# DNA-invertase minibinder: a notebook of mutations

The target is DNA-invertase from Vibrionaceae.

Target sequence: MQYGYVVRDNDLGIQTKALNDYGCRDIFDDQDIRQVISRLKPGDTLVVWRLDKLANTIASMQQTLDAIHAAGATVWSMNEKFNSGAASKELLYKLMNVIAAAEK

Starting binder, 93 residues: SFSEEEREEARKFFKKIFRNVESEEEARRLAREYVKGTKNEKIIKLYEDSAVSLVNIRPLFEFFGITSEETMERLIEVAVDFVDEEIAEILSQ

Everything below is computed, not measured: the structures are models, and each change in binding reflects how favorably a structure prediction model judged that variant's interface.

## Serine in place of Leu60, glutamate in place of Arg74

The starting design was the first running best. Its Leu60, on the third helix, lay against the target's Leu51, Phe82 and Met96. Arg74, on the fourth helix, only grazed the target's Val98. This variant changed both.

Swapping in the two mutations was predicted to leave a weaker binder of the target, so the starting design stayed as the running best. Ser60 kept only faint contact with the target's Leu51, Phe82 and Ile99, while Glu74 settled against Val98. The likely reason is that serine is too small and polar to replace leucine's greasy contact.

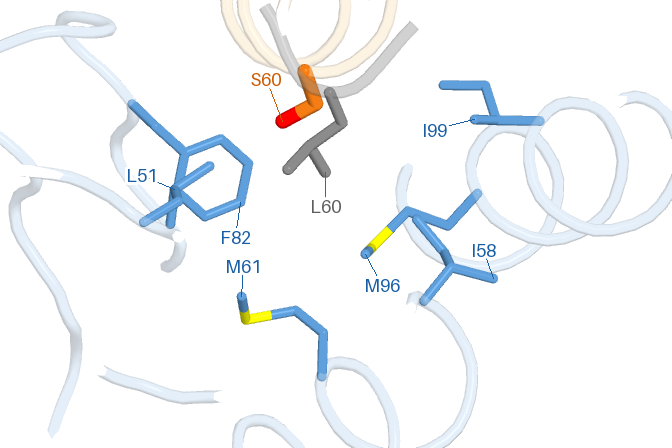
Serine in place of Leu60, with the old side chain gray, the new one orange and target residues including Leu51, Phe82, Met96 and Ile99 blue. Dashes in these pictures mark polar contacts in a single prediction; the text follows the consensus of the predictions, so the two can differ.

## Lysine in place of Glu24, tyrosine in place of Asn56, arginine in place of Phe82

In the running best, Glu24 on the second helix hydrogen-bonded to the target's Asn83 and touched Ala86. Asn56 on the third helix rested on the target's Phe82, and its side chain bonded to the backbone of Asn83. The binder's own Phe82, on the fourth helix, covered the target's Glu90, Leu91 and Lys94.

The takeaway for this triple change: predicted binding deteriorated, and the starting design was kept. Lys24 had no lasting contact. Tyr56 met the target's Asn83 and Ala86 but gave up Phe82. Arg82 found a hydrogen bond to Ser88 and still touched Leu91. A plausible contributor is the lost hydrogen bond between Glu24 and Asn83, though the three changes cannot be separated.

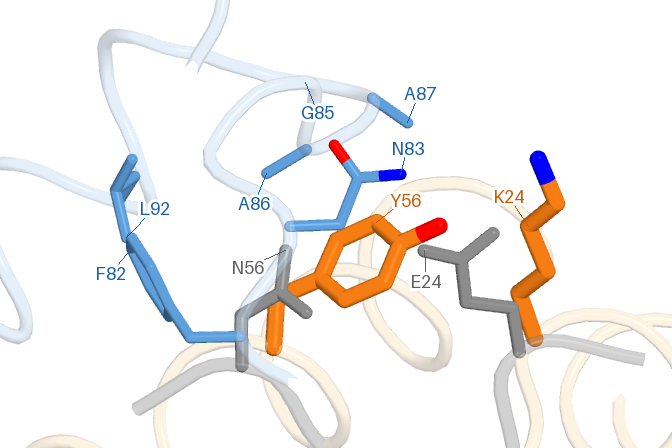
Tyrosine in place of Asn56 and lysine in place of Glu24, near the target's Phe82, Asn83, Ala86 and Ala87.

## Alanine in place of Ser53, lysine in place of Ala79

Ser53, on the third helix, hydrogen-bonded through its side chain to the backbone of the target's Ser88 and touched Leu91. Ala79, on the fourth helix, had only slight contact with Leu91.

This variant vs. the running best, on predicted binding: advantage to the running best, which remained the starting design. Ala53 still met the target's Leu91 but lost the bond to Ser88, and Lys79 now lay along Leu91. Alanine has no hydroxyl group, so the missing hydrogen bond is a likely part of the cost. Some contacts made by the binder's Leu54, Ile57 and Val78 also disappeared.

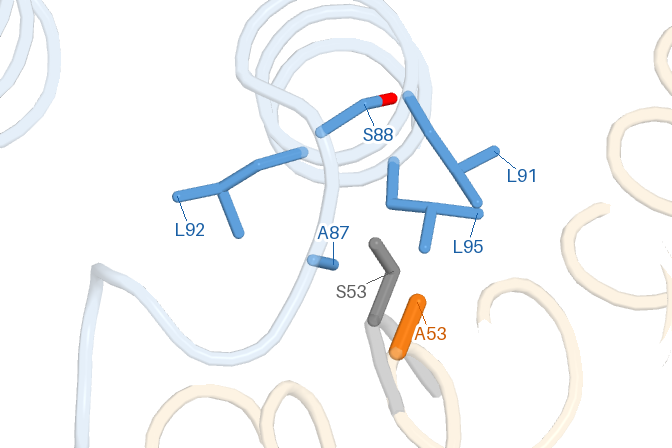
Alanine in place of Ser53, with the target's Ala87, Ser88, Leu91, Leu92 and Leu95.

## Aspartate in place of Glu24, methionine in place of Phe64

Glu24 again began with its bond to the target's Asn83 and its contact with Ala86. Phe64, near the end of the third helix, sat against the target's Thr57, Ile58 and Met61.

With both mutations in place, predicted binding stayed level, and the running best was unchanged. Asp24 made only weak contact with Asn83. Met64 kept Ile58 and turned to the target's Ile99 and Glu103, while the neighboring Phe63 picked up Asn56 and Met61. Methionine is also large and greasy, which may be why the exchange cost little.

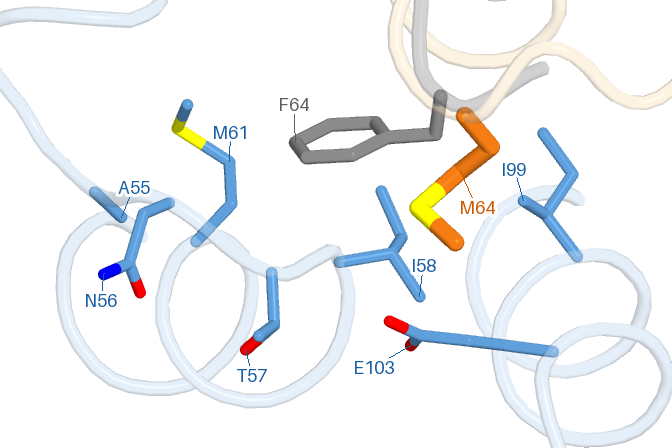
Methionine in place of Phe64, with the target's Thr57, Ile58, Met61, Ile99 and Glu103 among the residues drawn.

## Glycine in place of Ile57, arginine in place of Phe63, methionine in place of Leu75

Ile57, on the third helix, reached the target's Leu92, Leu95, Met96 and Ile99. Phe63, farther along that helix, touched Asp52. Leu75, on the fourth helix, rested on Leu95 and Val98.

The likely effect of this combination was that binding got neither stronger nor weaker, by prediction; the starting design was still carried forward. Gly57 was left with a trace of contact at Leu92. Arg63 formed a salt bridge with the target's Glu80 and a hydrogen bond to Asn79, despite lying close to the like-charged Arg50. Met75 kept both of leucine's contacts and added Ile99. The gains at positions 63 and 75 may have offset the side chain lost at 57.

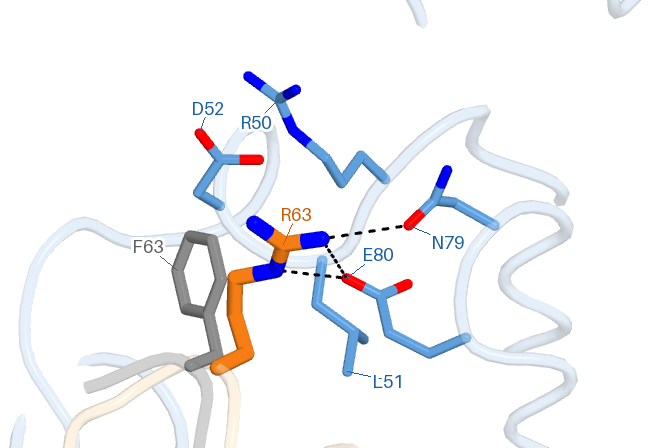
Arginine in place of Phe63, with the target's Arg50, Leu51, Asp52, Asn79 and Glu80.

## Phenylalanine in place of Arg28, serine in place of Pro59

Arg28, on the second helix, hydrogen-bonded through its side chain to the backbone of the target's Ala86. Pro59, on the third helix, lay against Glu80.

Predicted affinity annotation for the pair: no departure from the running best, which stayed in place. Phe28 had no lasting contact with the target, whereas Ser59 made a side-chain hydrogen bond to the backbone of Glu80. One bond lost and another gained may explain the balance.

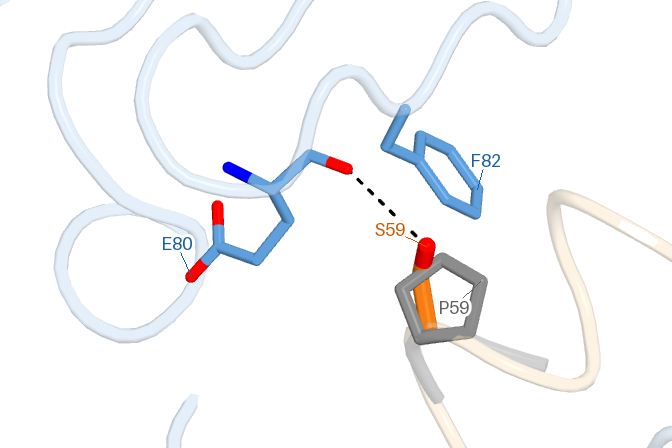
Serine in place of Pro59, with the target's Glu80 and Phe82.

## Tyrosine in place of Leu60, lysine in place of Leu75, proline in place of Phe82

All three starting residues were greasy contacts: Leu60 with the target's Leu51, Phe82 and Met96; Leu75 with Leu95 and Val98; and the binder's Phe82 with Glu90, Leu91 and Lys94.

Swapping in all three was predicted to leave a much weaker binder of the target, and the starting design held its place. The model did not settle on a reliable placement for this complex, so no new contacts can be read from it. Proline tends to disrupt helices, and Phe82 sits within one, which may have contributed.

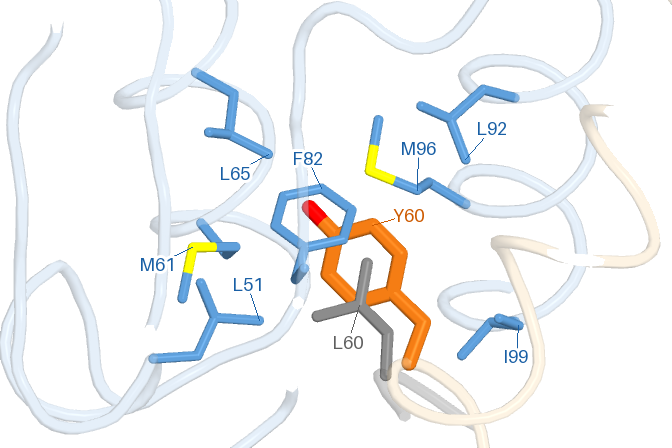
Tyrosine in place of Leu60, with the target's Leu51, Phe82, Met96 and Ile99 among the residues drawn.

## Glycine in place of Ile57, alanine in place of Ile87

Ile57 started with its four greasy neighbors, the target's Leu92, Leu95, Met96 and Ile99. Ile87, late in the fourth helix, had no lasting target contact.

The takeaway for this pair: predicted binding deteriorated, and the running best did not change. Gly57 again kept only a trace of Leu92, and Ala87 remained away from the target. The binder's Phe61 and Leu75 gained contacts with Leu95 and Ile99. Glycine has no side chain to fill isoleucine's place, a likely reason for the loss.

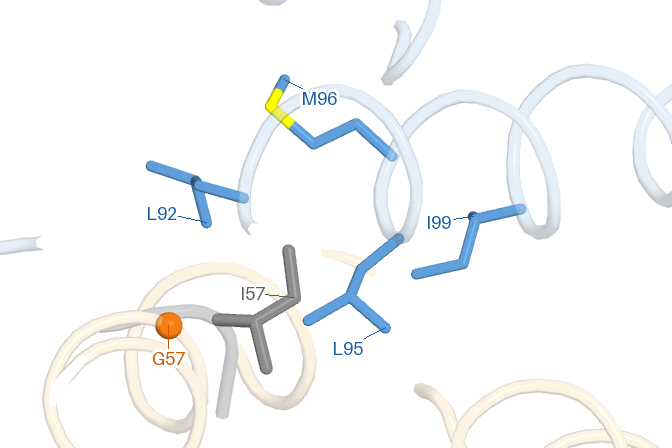
Glycine in place of Ile57, with the target's Leu92, Leu95, Met96 and Ile99.

## Threonine in place of Ser53, arginine in place of Phe63

Ser53 held its side-chain bond to the backbone of the target's Ser88 and its contact with Leu91. Phe63 touched Asp52.

This variant vs. the running best, on predicted binding: advantage to the variant, which became the new running best. Thr53 kept the bond and the contact with Leu91, and added Leu92. Arg63 again formed a salt bridge with the target's Glu80 while lying against Arg50. The opposite charges of Arg63 and Glu80 probably helped, but the share owed to each mutation is unknown.

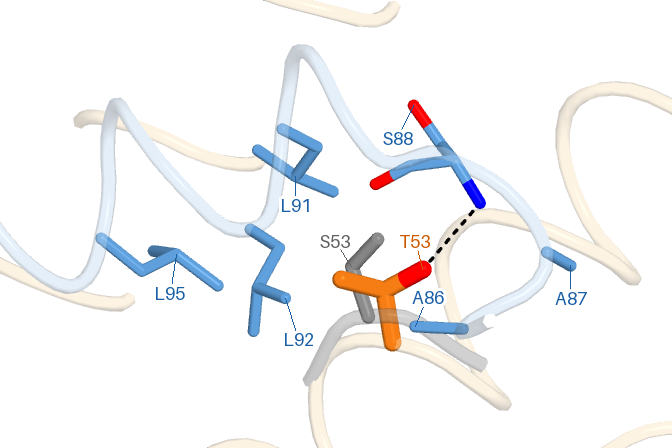
Threonine in place of Ser53, with the target's Ala86, Ala87, Ser88, Leu91, Leu92 and Leu95.

## Phenylalanine in place of Asn56, asparagine in place of Ile57

In the new running best, Asn56 still touched the target's Phe82 and bonded to the backbone of Asn83. Ile57 now met Leu95, Met96 and Ile99.

With both mutations in place, predicted binding fell, and the threonine and arginine variant was retained. Phe56 spread over the target's Phe82, Asn83 and Ala86 but lost the hydrogen bond. Asn57 kept only Leu95. A polar asparagine is probably a poor match for the greasy residues around position 57.

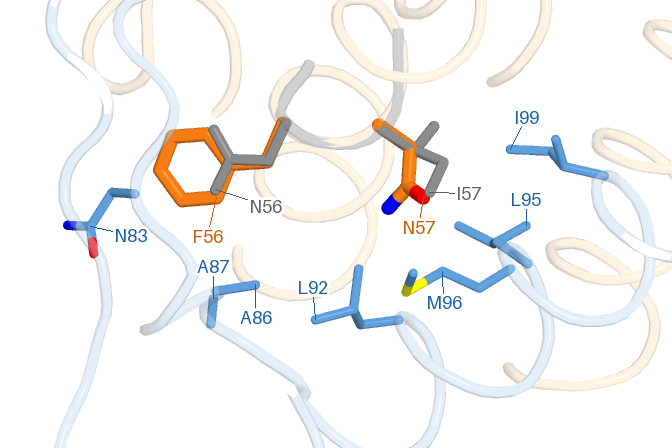
Phenylalanine in place of Asn56 and asparagine in place of Ile57, near the target's Asn83, Ala86, Leu95, Met96 and Ile99.

## Tyrosine in place of Asn56, arginine in place of Ile57

The same two neighbors changed again, from the same starting contacts: Asn56 at the target's Phe82 and Asn83, and Ile57 at Leu95, Met96 and Ile99.

The likely effect of this pair was that binding got weaker, by prediction, so the running best stood. Tyr56 touched the target's Phe82, Asn83 and Ala87 and even kept a side-chain bond to the backbone of Asn83. Arg57 had only slight contact with Leu95 and Ile99. Arginine's charge is likely unwelcome in that greasy patch.

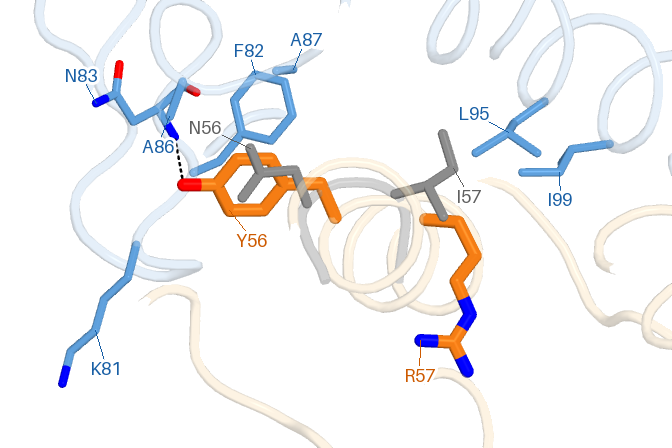
Tyrosine in place of Asn56 and arginine in place of Ile57, near the target's Phe82, Asn83, Ala87, Leu95 and Ile99.

## Tyrosine in place of Leu54, tyrosine in place of Phe64

Leu54, on the third helix, touched the target's Leu95. Phe64 was nestled among Ala55, Asn56, Thr57, Ile58 and Met61.

Predicted affinity annotation for the two tyrosines: decline from the running best, which was kept. Yet Tyr54 still met Leu95, and Tyr64 held all five of phenylalanine's contacts while adding side-chain bonds to the backbones of the target's Leu51 and Ala55. The contacts do not explain the decline.

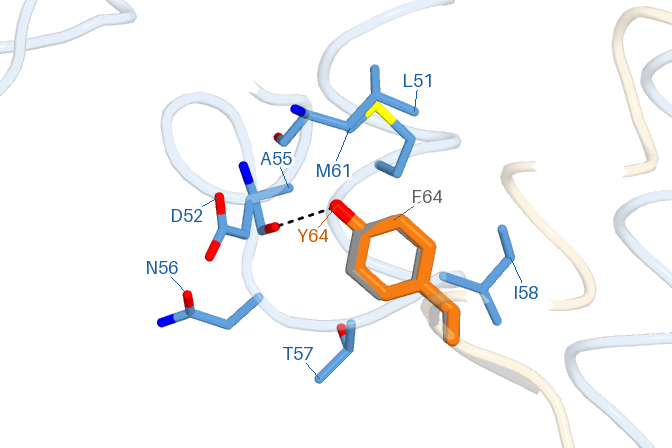
Tyrosine in place of Phe64, with the target's Leu51, Ala55, Asn56, Thr57, Ile58 and Met61 among the residues drawn.

## Valine in place of Thr53, alanine in place of Arg63, tyrosine in place of Leu75

Thr53 bonded to the backbone of the target's Ser88 and touched Leu91 and Leu92. Arg63 had its salt bridge with Glu80, and Leu75 lay on Leu95 and Val98.

Swapping in these three was predicted to leave a far weaker binder of the target, and the running best remained. Val53 sat against Ser88, Leu91 and Leu92 without the hydrogen bond. Ala63 scarcely met Glu80, and Tyr75 moved to Ile99 alone. Losing both polar links, at 53 and 63, likely contributed.

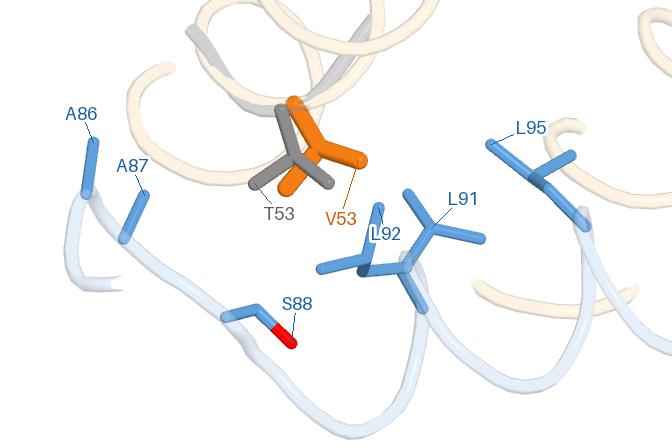
Valine in place of Thr53, with the target's Ala86, Ala87, Ser88, Leu91, Leu92 and Leu95.

## Lysine in place of Pro59, tyrosine in place of Phe61

Pro59 touched the target's Glu80. Phe61, also on the third helix, rested on Ile99.

The takeaway for this pair: predicted binding improved, and the variant became the running best. Lys59 lay along the target's Glu80, Lys81 and Phe82, with a side-chain hydrogen bond to the backbone of Lys81. Tyr61 had only light contact with Ile99. Lysine's longer, polar side chain probably accounts for the wider contact at 59, though the pair was not separated.

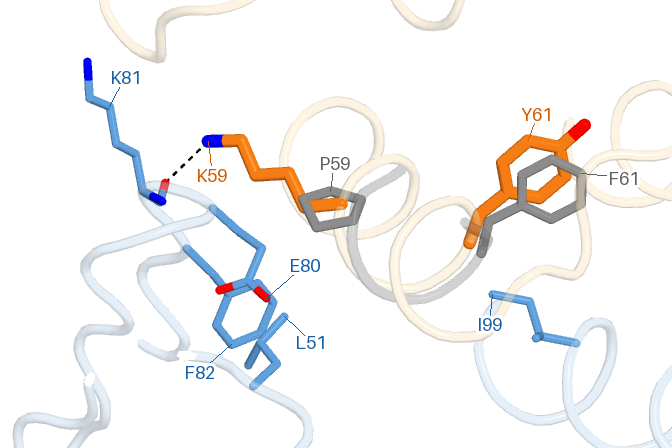
Lysine in place of Pro59 and tyrosine in place of Phe61, with the target's Leu51, Glu80, Lys81, Phe82 and Ile99.

## Glycine in place of Glu5, valine in place of Asn56, glutamine in place of Glu86

Glu5, on the first helix, had no lasting target contact. Asn56 kept its place at the target's Phe82 and its bond to the backbone of Asn83. Glu86, late in the fourth helix, sat close to Glu90, a residue of the same charge.

This variant vs. the running best, on predicted binding: advantage to the variant, which was carried forward. Gly5 still touched nothing on the target. Val56 gave up the hydrogen bond but met both Phe82 and Ala87, and Gln86 lightly touched Glu90. Removing a negative charge beside Glu90 may have eased repulsion, though none of the three changes was tested alone.

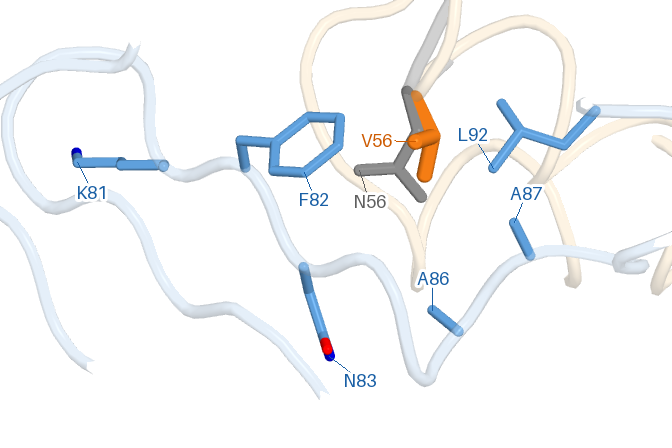
Valine in place of Asn56, with the target's Lys81, Phe82, Asn83, Ala86, Ala87 and Leu92.

## Valine in place of Thr53, asparagine in place of Ile66

Thr53 now touched the target's Ala87, Leu91 and Leu92 and kept its bond to the backbone of Ser88. Ile66, in the loop after the third helix, lay against Glu103.

With both mutations in place, predicted binding fell sharply, and the running best was kept. Val53 met Ser88, Leu91 and Leu92 but could not replace the hydrogen bond, and Asn66 lost lasting contact altogether. Valine is close to threonine in size but lacks its hydroxyl, so that lost bond is a likely contributor.

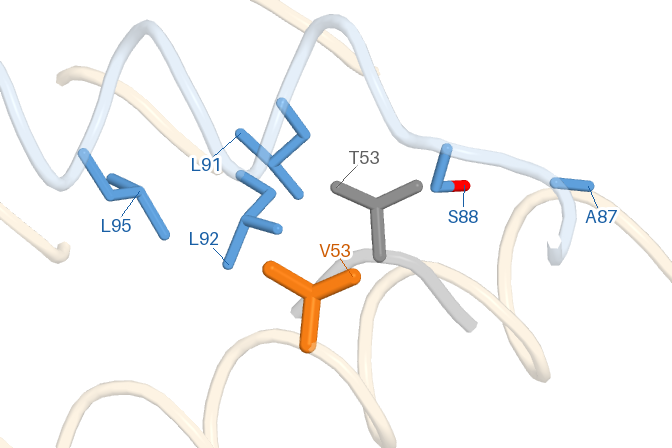
Valine in place of Thr53, with the target's Ala87, Ser88, Leu91, Leu92 and Leu95.

## The best design

The best design was the variant with Gly5, Val56 and Gln86, which also carried Thr53, Lys59, Tyr61 and Arg63. It was predicted to bind far better than the starting design.

Final binder: SFSEGEREEARKFFKKIFRNVESEEEARRLAREYVKGTKNEKIIKLYEDSAVTLVVIRKLYERFGITSEETMERLIEVAVDFVDEQIAEILSQ

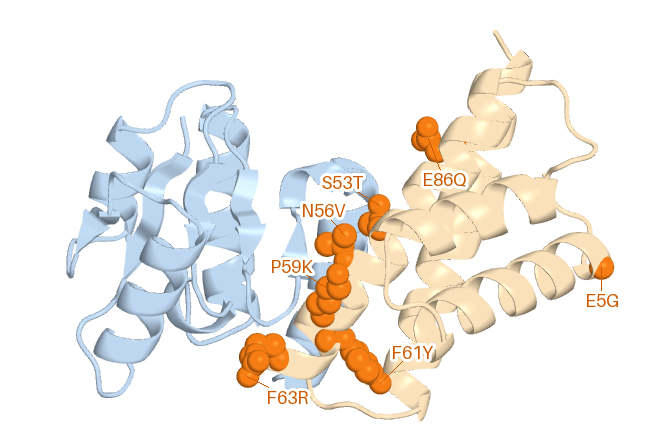
The whole final complex, with the target pale blue, the binder pale orange and the side chains that differ from the start shown as orange spheres.

## What this target wants from a binder

The predictions favor a third helix that combines greasy contacts with a few well-placed polar ones. At position 53, they favor a side chain with a hydroxyl that can bond to the backbone of the target's Ser88. Threonine appeared in an improved variant, while alanine and valine appeared only in weaker ones, always alongside other changes.

Position 56 seems to suit a compact, greasy valine against the target's Phe82 and Ala87; phenylalanine and tyrosine came out worse in every combination tried. Positions 57 and 60 favor isoleucine and leucine. Polar or charged replacements at 57 accompanied losses, though glycine there was once level when paired with other changes. Serine and tyrosine at 60 also came in weaker variants.

Near the target's Glu80, a positive charge at 63 looks useful even with Arg50 close by, and lysine at 59 looks promising. Position 64 favors a large greasy residue: methionine held level, while tyrosine joined an unexplained decline.

On the fourth helix, leucine or methionine at 75 and phenylalanine at 82 are the safer choices. Lysine or tyrosine at 75, and arginine or proline at 82, all appeared in weaker variants. A negative charge at 86, facing the target's Glu90, is probably best avoided, as is lysine at 24, near Asn83. Ile66 is worth keeping for now, though its only replacement was tested together with the valine at 53.